# Mutating a nanobody against a Rhabditida glutaredoxin domain-containing protein

The target was a glutaredoxin domain-containing protein from Rhabditida.

Target sequence: MNGGYMGVARQNGGYGYSYRSYIERQSRRYPVMIYTLVQCVPCNRAKHLLATTYPDVPSHYLELVGVEDWQRQLQADLHQMTGQVTFPYIFVCGDFIGGASNLFEMHKSGQLRQVLNNCMPRQ

Starting nanobody, numbered sequentially: QVKLEESGGGLVQAGGSLRLSCAASERTDSIEYMAWFRQAPGAEREFVAVIRWNSGKTYYADSVKGRFTISRDNAKVTVYLQMNNLKREDTAVYFCAVILSSSPGGIIILQTYWGQGTQVTVSS

Here is the predicted structure of the unmutated complex.
Amino acid sequence: MNGGYMGVARQNGGYGYSYRSYIERQSRRYPVMIYTLVQCVPCNRAKHLLATTYPDVPSHYLELVGVEDWQRQLQADLHQMTGQVTFPYIFVCGDFIGGASNLFEMHKSGQLRQVLNNCMPRQ
Amino acid sequence: QVKLEESGGGLVQAGGSLRLSCAASERTDSIEYMAWFRQAPGAEREFVAVIRWNSGKTYYADSVKGRFTISRDNAKVTVYLQMNNLKREDTAVYFCAVILSSSPGGIIILQTYWGQGTQVTVSS
């Protein structure tokens, strides 16, 4: 049953469960973690920027179709944690930075490279 | 990487039917969902239908409920879209999508891969 679902979501059969701890662990695991919808124009722009300009940076995605109850609960928890109501939710070095426009602004200012250099694994 | 081969598009009169197919190969052990999206001229790509691979549970866009059916053949690793009672509004390029899971470092991620698309044209 490792086949591609969130274990917490599969075990969550009732109200009151929260993905907050899961999001915190996941967003801090990688230098860039992005929660997206499968088809979303700003999400695709963010992915394109990272793929073309930051190929040295491990980026990870949780791409949702948005049709299952656990996916809607995950977004509700993201909304509560961040104050943002729309995808994408972008975390850099464990910190929520906003959506695609925020990522582009950090990129254009040079701040994105600086932040990533400070948190990248020593290799 | 996963490869997707789509087929079944074409020209059909309103009220008619078509069946789309999309076969996946490579990395097929990681499939979480397979889906159909479509893109009409001048519009953004939109969700049509999705099937959760292991359970077979299906979900549809409101605009196609009752007319379209998504199904799968596990052995062929193939997803189908049966489109009945087609309308001019259904004219679009239809894209197959596969959503793969992985667990680098024990934390699940989901990533989407797209087919090349197949044209469906519904004439009056």

All structures and outcomes here came from model predictions, and none from experiments.

## CDR2 and CDR3

The first design combined R52V and N54D in CDR2 with I107S and T112P in CDR3, and was predicted to be severely damaging. No reliable binding pose emerged. In the starting nanobody, Arg52 formed a salt bridge with the target's Glu68, Ile107 lay against its Gln26 and Arg29, and Thr112 hydrogen-bonded to its Glu63. Proline has no backbone NH to donate, one of several possible causes.

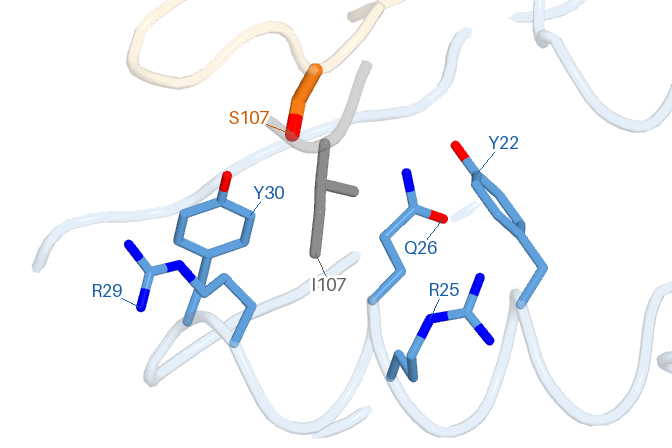
I107S, overlaid on the earlier pose near Gln26 and Arg29, with the old side chain gray, the new one orange and target residues blue. In every panel, a dashed line is a polar contact in that particular model; some don't hold up in repeat predictions, and the text doesn't count them.

Y59F with L110Y was also predicted to be very damaging. Phe59 kept the packing on the target's Val67 and Glu68. Tyr110 reached the target's Tyr5, but lost the backbone hydrogen bonds that had paired Leu110 with the target strand at Tyr61 and Glu63. The bulky ring may have disturbed that pairing.

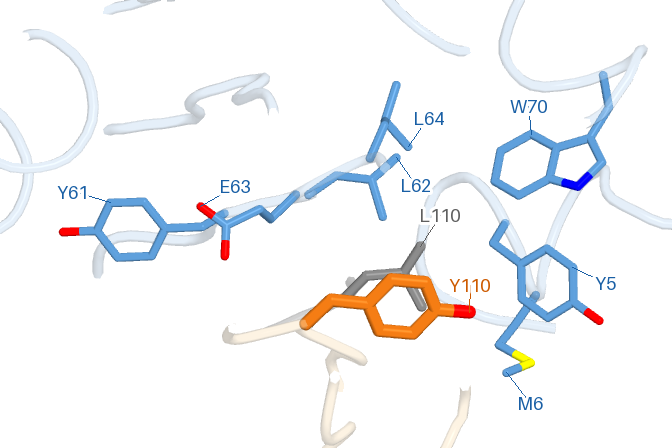
L110Y beside the target's Tyr5, Tyr61, Leu62 and Glu63.

Next came P104D and Q111E in CDR3, a heavily damaging pair in the prediction. The complex could not be modelled confidently. Pro104 had made a backbone hydrogen bond to the target's Tyr30, while Gln111 had only grazed its Glu63, where a second carboxylate might be repelled.

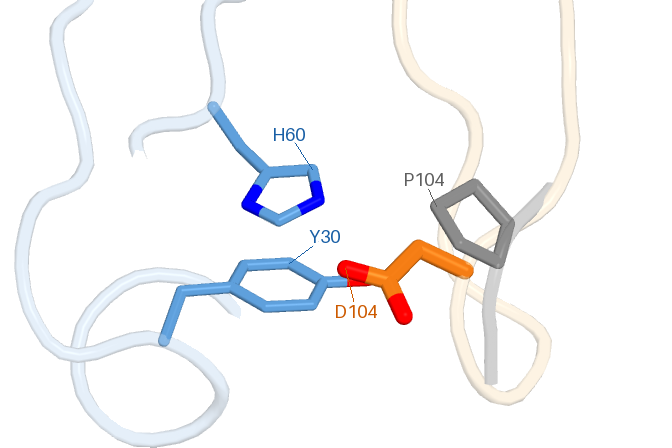
P104D, overlaid on the earlier pose, with the target's Tyr30 and His60.

For V50I with G105W, the prediction was severe damage and no dependable pose. Val50 had nestled against the target's Val65 and Val67, and Gly105 had brushed its Arg29. Both mutations added bulk, and losing glycine may also have restricted the loop.

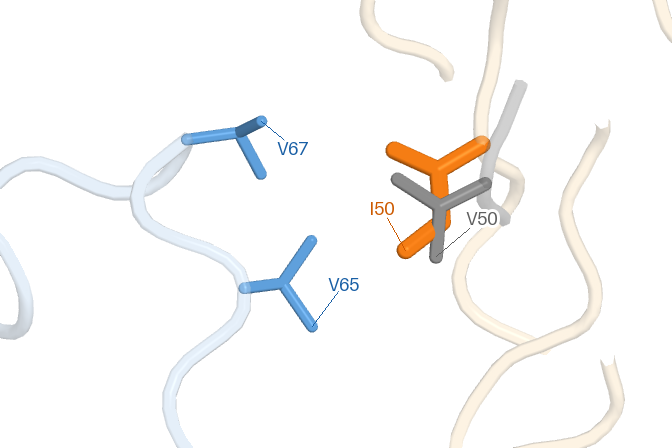
V50I next to the target's Val65 and Val67.

## CDR1 and the other loops around the target's Glu68

Y33L in CDR1 and S101N in CDR3 were predicted to be tolerated, with no real change, so the start remained the running best. Leu33 gave up tyrosine's hydrogen bonds to the target's Glu68 and Gln71, and position 101 made no lasting contact either way. The binder's Val50 lost its packing, while its Glu32 gained a hydrogen bond to the target's Tyr5. Tyr33's bonds were apparently dispensable in this setting.

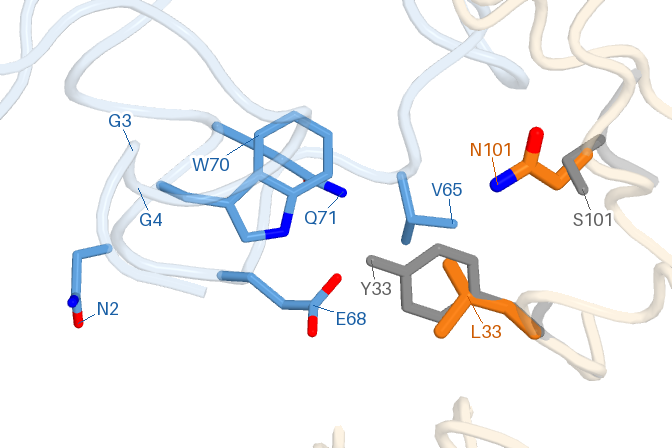
Y33L and S101N, with target residues including Val65, Glu68 and Gln71.

Pairing S101K with I108T was predicted to be strongly damaging, and left the pose uncertain. Ile108 had packed on the target's Tyr5 and bonded through its backbone to Tyr22 and Gln26. Ser101 had no stable partner, so the old contacts could not show what lysine did there.

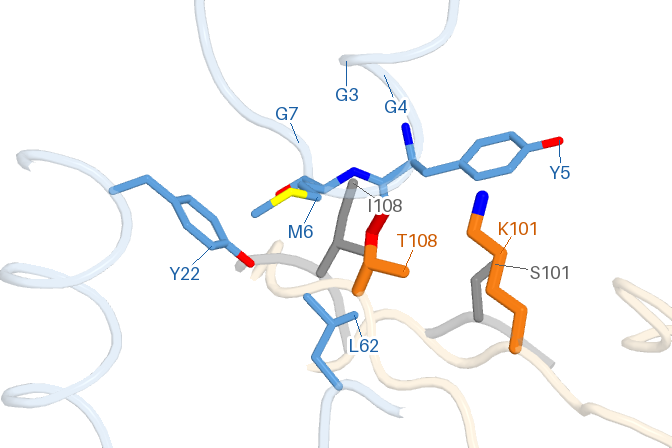
I108T and S101K, with the target's Tyr5, Tyr22 and Leu62.

A design carrying Y33W, R52K, Y59R and P104I came out as severely damaging in the prediction, without a trustworthy pose. The binder's Tyr33, Arg52 and Tyr59 had all touched the target's Glu68. Changing them together may have disrupted that patch despite the positive charges on offer.

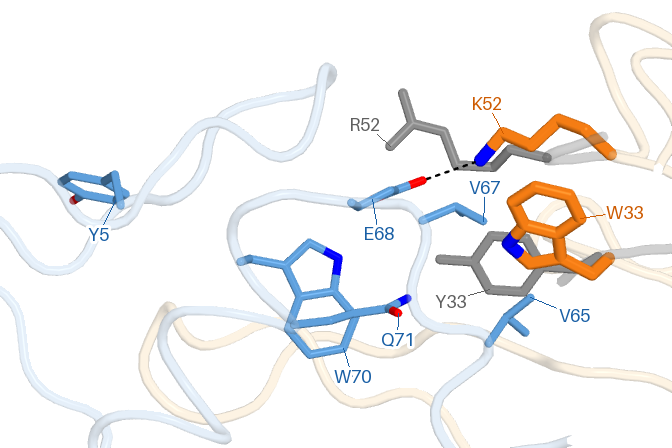
Y33W and R52K near the target's Val67, Glu68 and Gln71.

E32H plus Y59N was predicted to be badly damaging, and again no pose was convincing. Glu32 had rested on the target's Tyr5, and Tyr59 on its Val67 and Glu68. A short, polar asparagine would probably cover less of that surface than an aromatic ring.

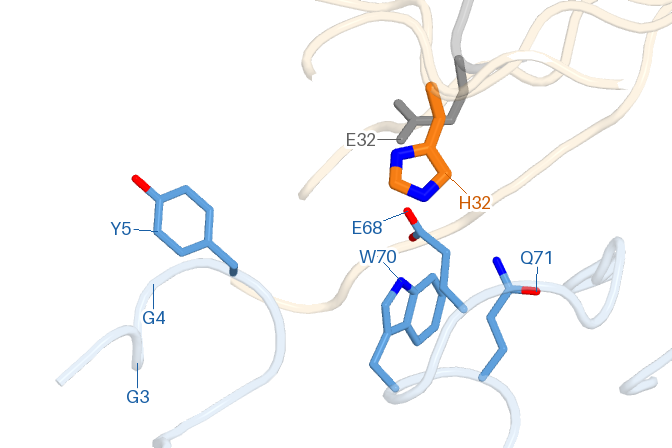
E32H with the target's Tyr5, Glu68 and Trp70.

## CDR3 along the target's strand and Trp70

The predicted effect of I109M with T112R was very damaging, with no settled pose. Ile109 had packed on the target's His60, and Thr112 had sat against its Val38 while bonding to Glu63. Arginine could complement that glutamate in principle, but may have been too long for the site.

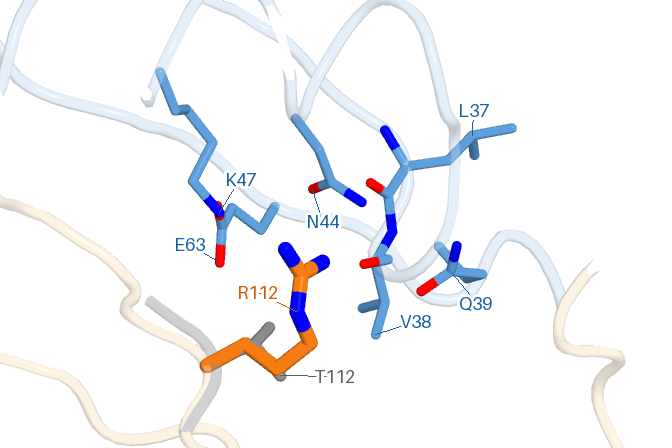
T112R, overlaid on the earlier pose, near the target's Val38, Lys47 and Glu63.

E32Y, S102R, I108W and T112V together were predicted to be advantageous, and this design became the running best. Tyr32 packed on and hydrogen-bonded to the target's Trp70. Trp108 also reached Trp70, along with the target's Asn2, Gly3 and Leu62. Val112 lacked threonine's side-chain bond but kept the backbone bond to Glu63 and the packing on Val38, while Arg102 found no steady partner.

The binder's Leu110 now touched Trp70 too, although its Arg52 lost the salt bridge. Covering the target's large indole ring plausibly helped, but no single mutation could be credited.

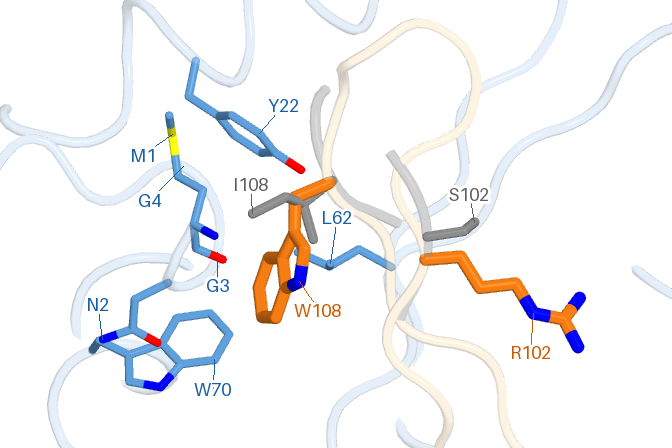
I108W and S102R, with the target's Asn2, Gly3, Leu62 and Trp70.

On this new background, Y59P with I99T was predicted to be highly damaging and gave no reliable pose. Tyr59 had covered the target's Val67 and Glu68, and Ile99 its Val65. Both mutations reduced nonpolar surface, and proline may have distorted the binder's strand.

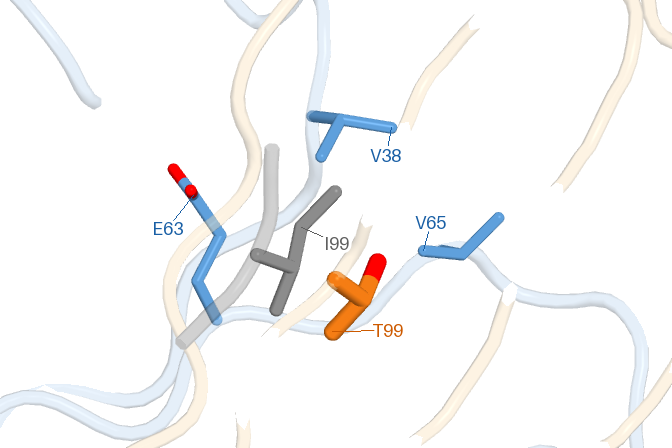
I99T near the target's Val38, Glu63 and Val65.

W108S with Q111K was tolerated in the prediction, scarcely differing from the running best, and was not carried forward. Ser108 shed all of tryptophan's packing but retained the backbone bond to the target's Tyr22, while Lys111 gained packing on its Tyr61. Either the big ring mattered less than its contacts suggested, or lysine made up the difference.

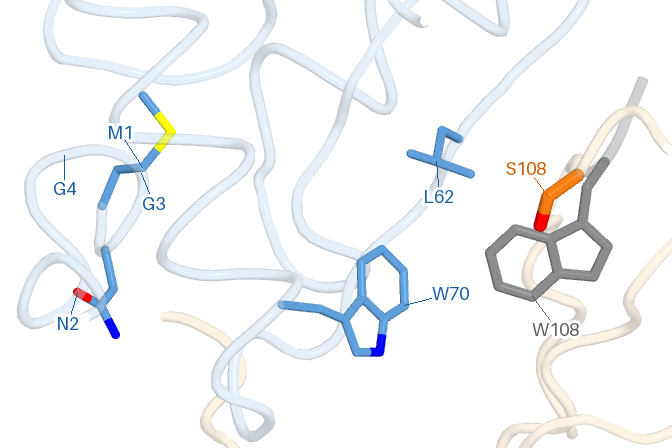
W108S with the target's Asn2, Gly3, Leu62 and Trp70.

The combination of W108E and I109W was predicted to be advantageous and took over as the running best. Glu108 traded aromatic packing for a salt bridge to the target's Arg25 and hydrogen bonds to its Gln26 and His60. Trp109 packed on His60 and Tyr61, as isoleucine had. The binder's Ile107 picked up the target's Tyr22 and Trp70, while Pro104 and Gly105 lost contacts. An acid seemed well suited to this arginine-rich target helix, though it was not tested alone.

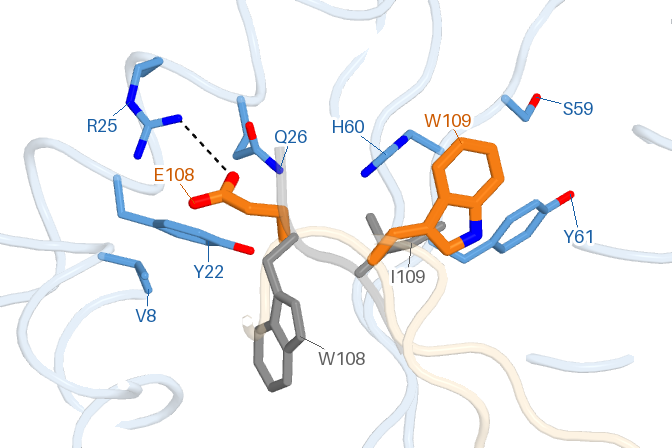
W108E and I109W beside the target's Arg25, Gln26, His60 and Tyr61.

Y32K, I107M, E108R and W109N were, as a set, predicted to be severely damaging. The pose shifted. Lys32 no longer held the target's Trp70, though Met107 still did, and Arg108 and Asn109 made only glancing contacts. The binder's Leu110 also lost its backbone bond to the target's Tyr61. Reversing the charge at 108 near the target's arginines probably contributed, and regaining the Arg52 salt bridge did not compensate.

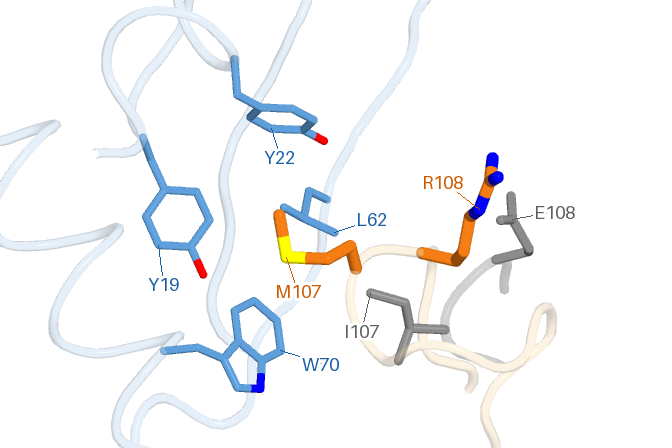
E108R and I107M, with the old binder overlaid on the new pose, near the target's Tyr22, Leu62 and Trp70.

## CDR1 and CDR3 from the target's Tyr61 to Gln71

Y32L with Y33L was predicted to be very damaging, with no credible pose. Tyr32 had packed on the target's Trp70, and Tyr33 had hydrogen-bonded to its Glu68 and Gln71. Leu33 had been tolerated earlier, so the cause may have been position 32, the loss of both rings, or the changed background.

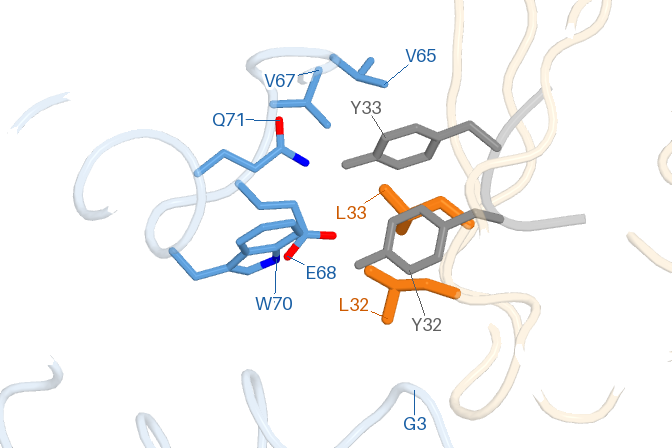
Y33L and Y32L near the target's Glu68, Trp70 and Gln71.

The prediction for L110M with Q111R was advantageous, making this the new running best. Met110 preserved the backbone pairing with the target's Tyr61 and Glu63, and extended leucine's packing on Leu62 and Trp70 to Glu63 and Leu64. A flexible, unbranched chain may have fitted without straining the strand. Where glutamine had made only faint contact, Arg111 packed on Tyr61 and formed a salt bridge with Glu63, despite the like charge of the target's Lys47 nearby.

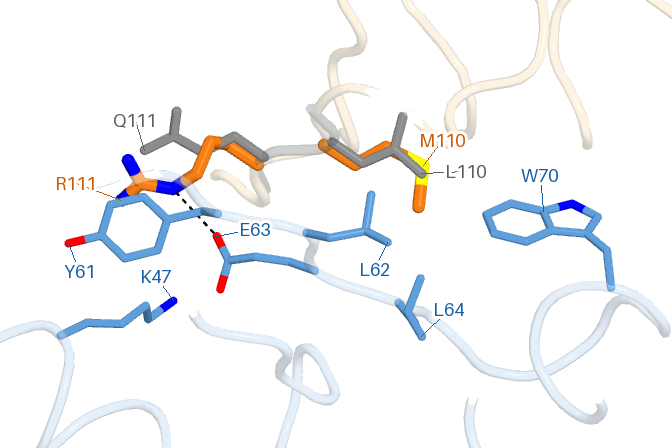
L110M and Q111R with the target's Lys47, Tyr61, Glu63, Leu64 and Trp70.

Y33F and Y59K were predicted to be heavily damaging, and the pose became unreliable. Phenylalanine lacked the hydroxyl for Tyr33's bonds to the target's Glu68 and Gln71, and lysine removed the ring lying on its Val67. Every design that replaced Tyr59 fared badly, although each carried other mutations.

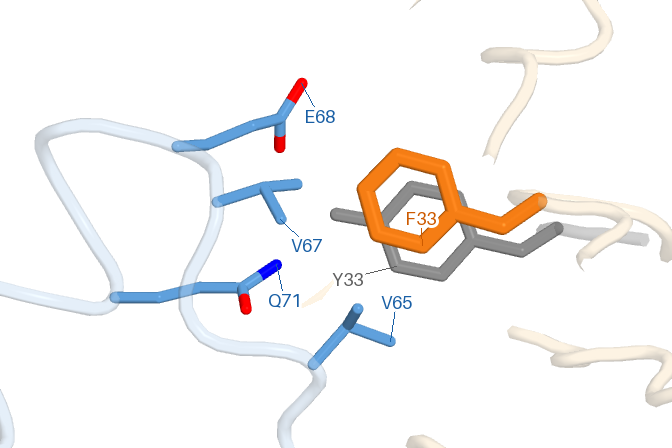
Y33F beside the target's Val65, Val67, Glu68 and Gln71.

M110Q with R111Q was predicted to be strongly damaging. Gln110 kept only the packing on the target's Leu62 and the backbone bond to its Glu63, and Gln111 could not form the salt bridge. Since Gln111 had served in earlier running bests, a polar amide in the hydrophobic site at 110 was probably a substantial part of the problem.

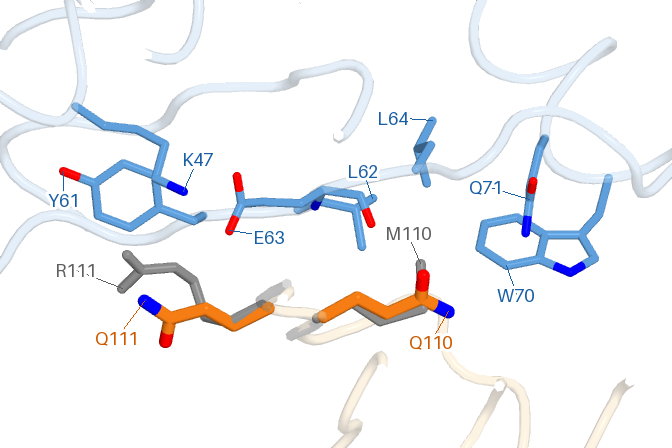
M110Q and R111Q with the target's Tyr61, Leu62, Glu63 and Trp70.

## The whole interface

The best design overall carried E32Y, S102R, I108E, I109W, L110M, Q111R and T112V, and was predicted to be far better than the start, with a confidently modelled interface.

Final nanobody: QVKLEESGGGLVQAGGSLRLSCAASERTDSIYYMAWFRQAPGAEREFVAVIRWNSGKTYYADSVKGRFTISRDNAKVTVYLQMNNLKREDTAVYFCAVILSRSPGGIEWMRVYWGQGTQVTVSS

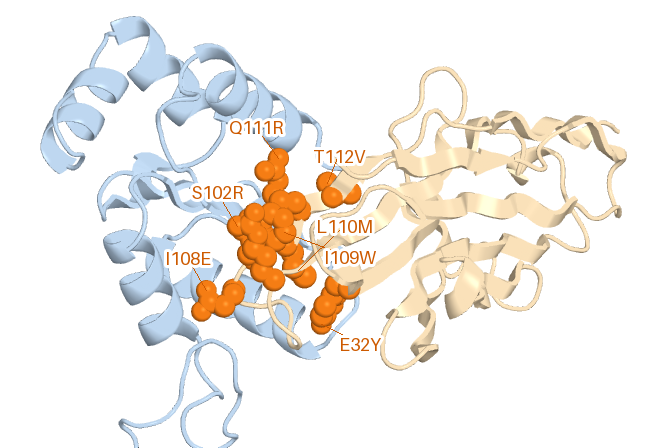
The final complex, with the target pale blue, the binder pale orange and side chains differing from the start as orange spheres.

The predictions favored a CDR3 paired backbone to backbone with the target's Tyr61 and Glu63. That stretch suited a flexible hydrophobic residue at 110 against the target's Leu62, Leu64 and Trp70, arginine at 111 for its Glu63, and a small residue at 112 against its Val38. Just upstream, the favored binder had Ile107 on the target's Tyr19, Tyr22 and Trp70, Trp109 on its His60, and an acid at 108, which paired with its Arg29 in the final model.

Elsewhere, the predictions favored the binder's Tyr32 and Tyr33 near the target's Glu68, Trp70 and Gln71. Phe47, Val50, Tyr59 and Ile99 covered the target's Val65 and Val67, while framework residues Phe37 and Trp114 lay on its Val38.

The changes to avoid, judging by these predictions, were replacing Tyr59, removing both CDR1 tyrosines, arginine at 108, tyrosine or glutamine at 110, and proline or arginine at 112. All were tested alongside other mutations, so the blame on any one remained an inference.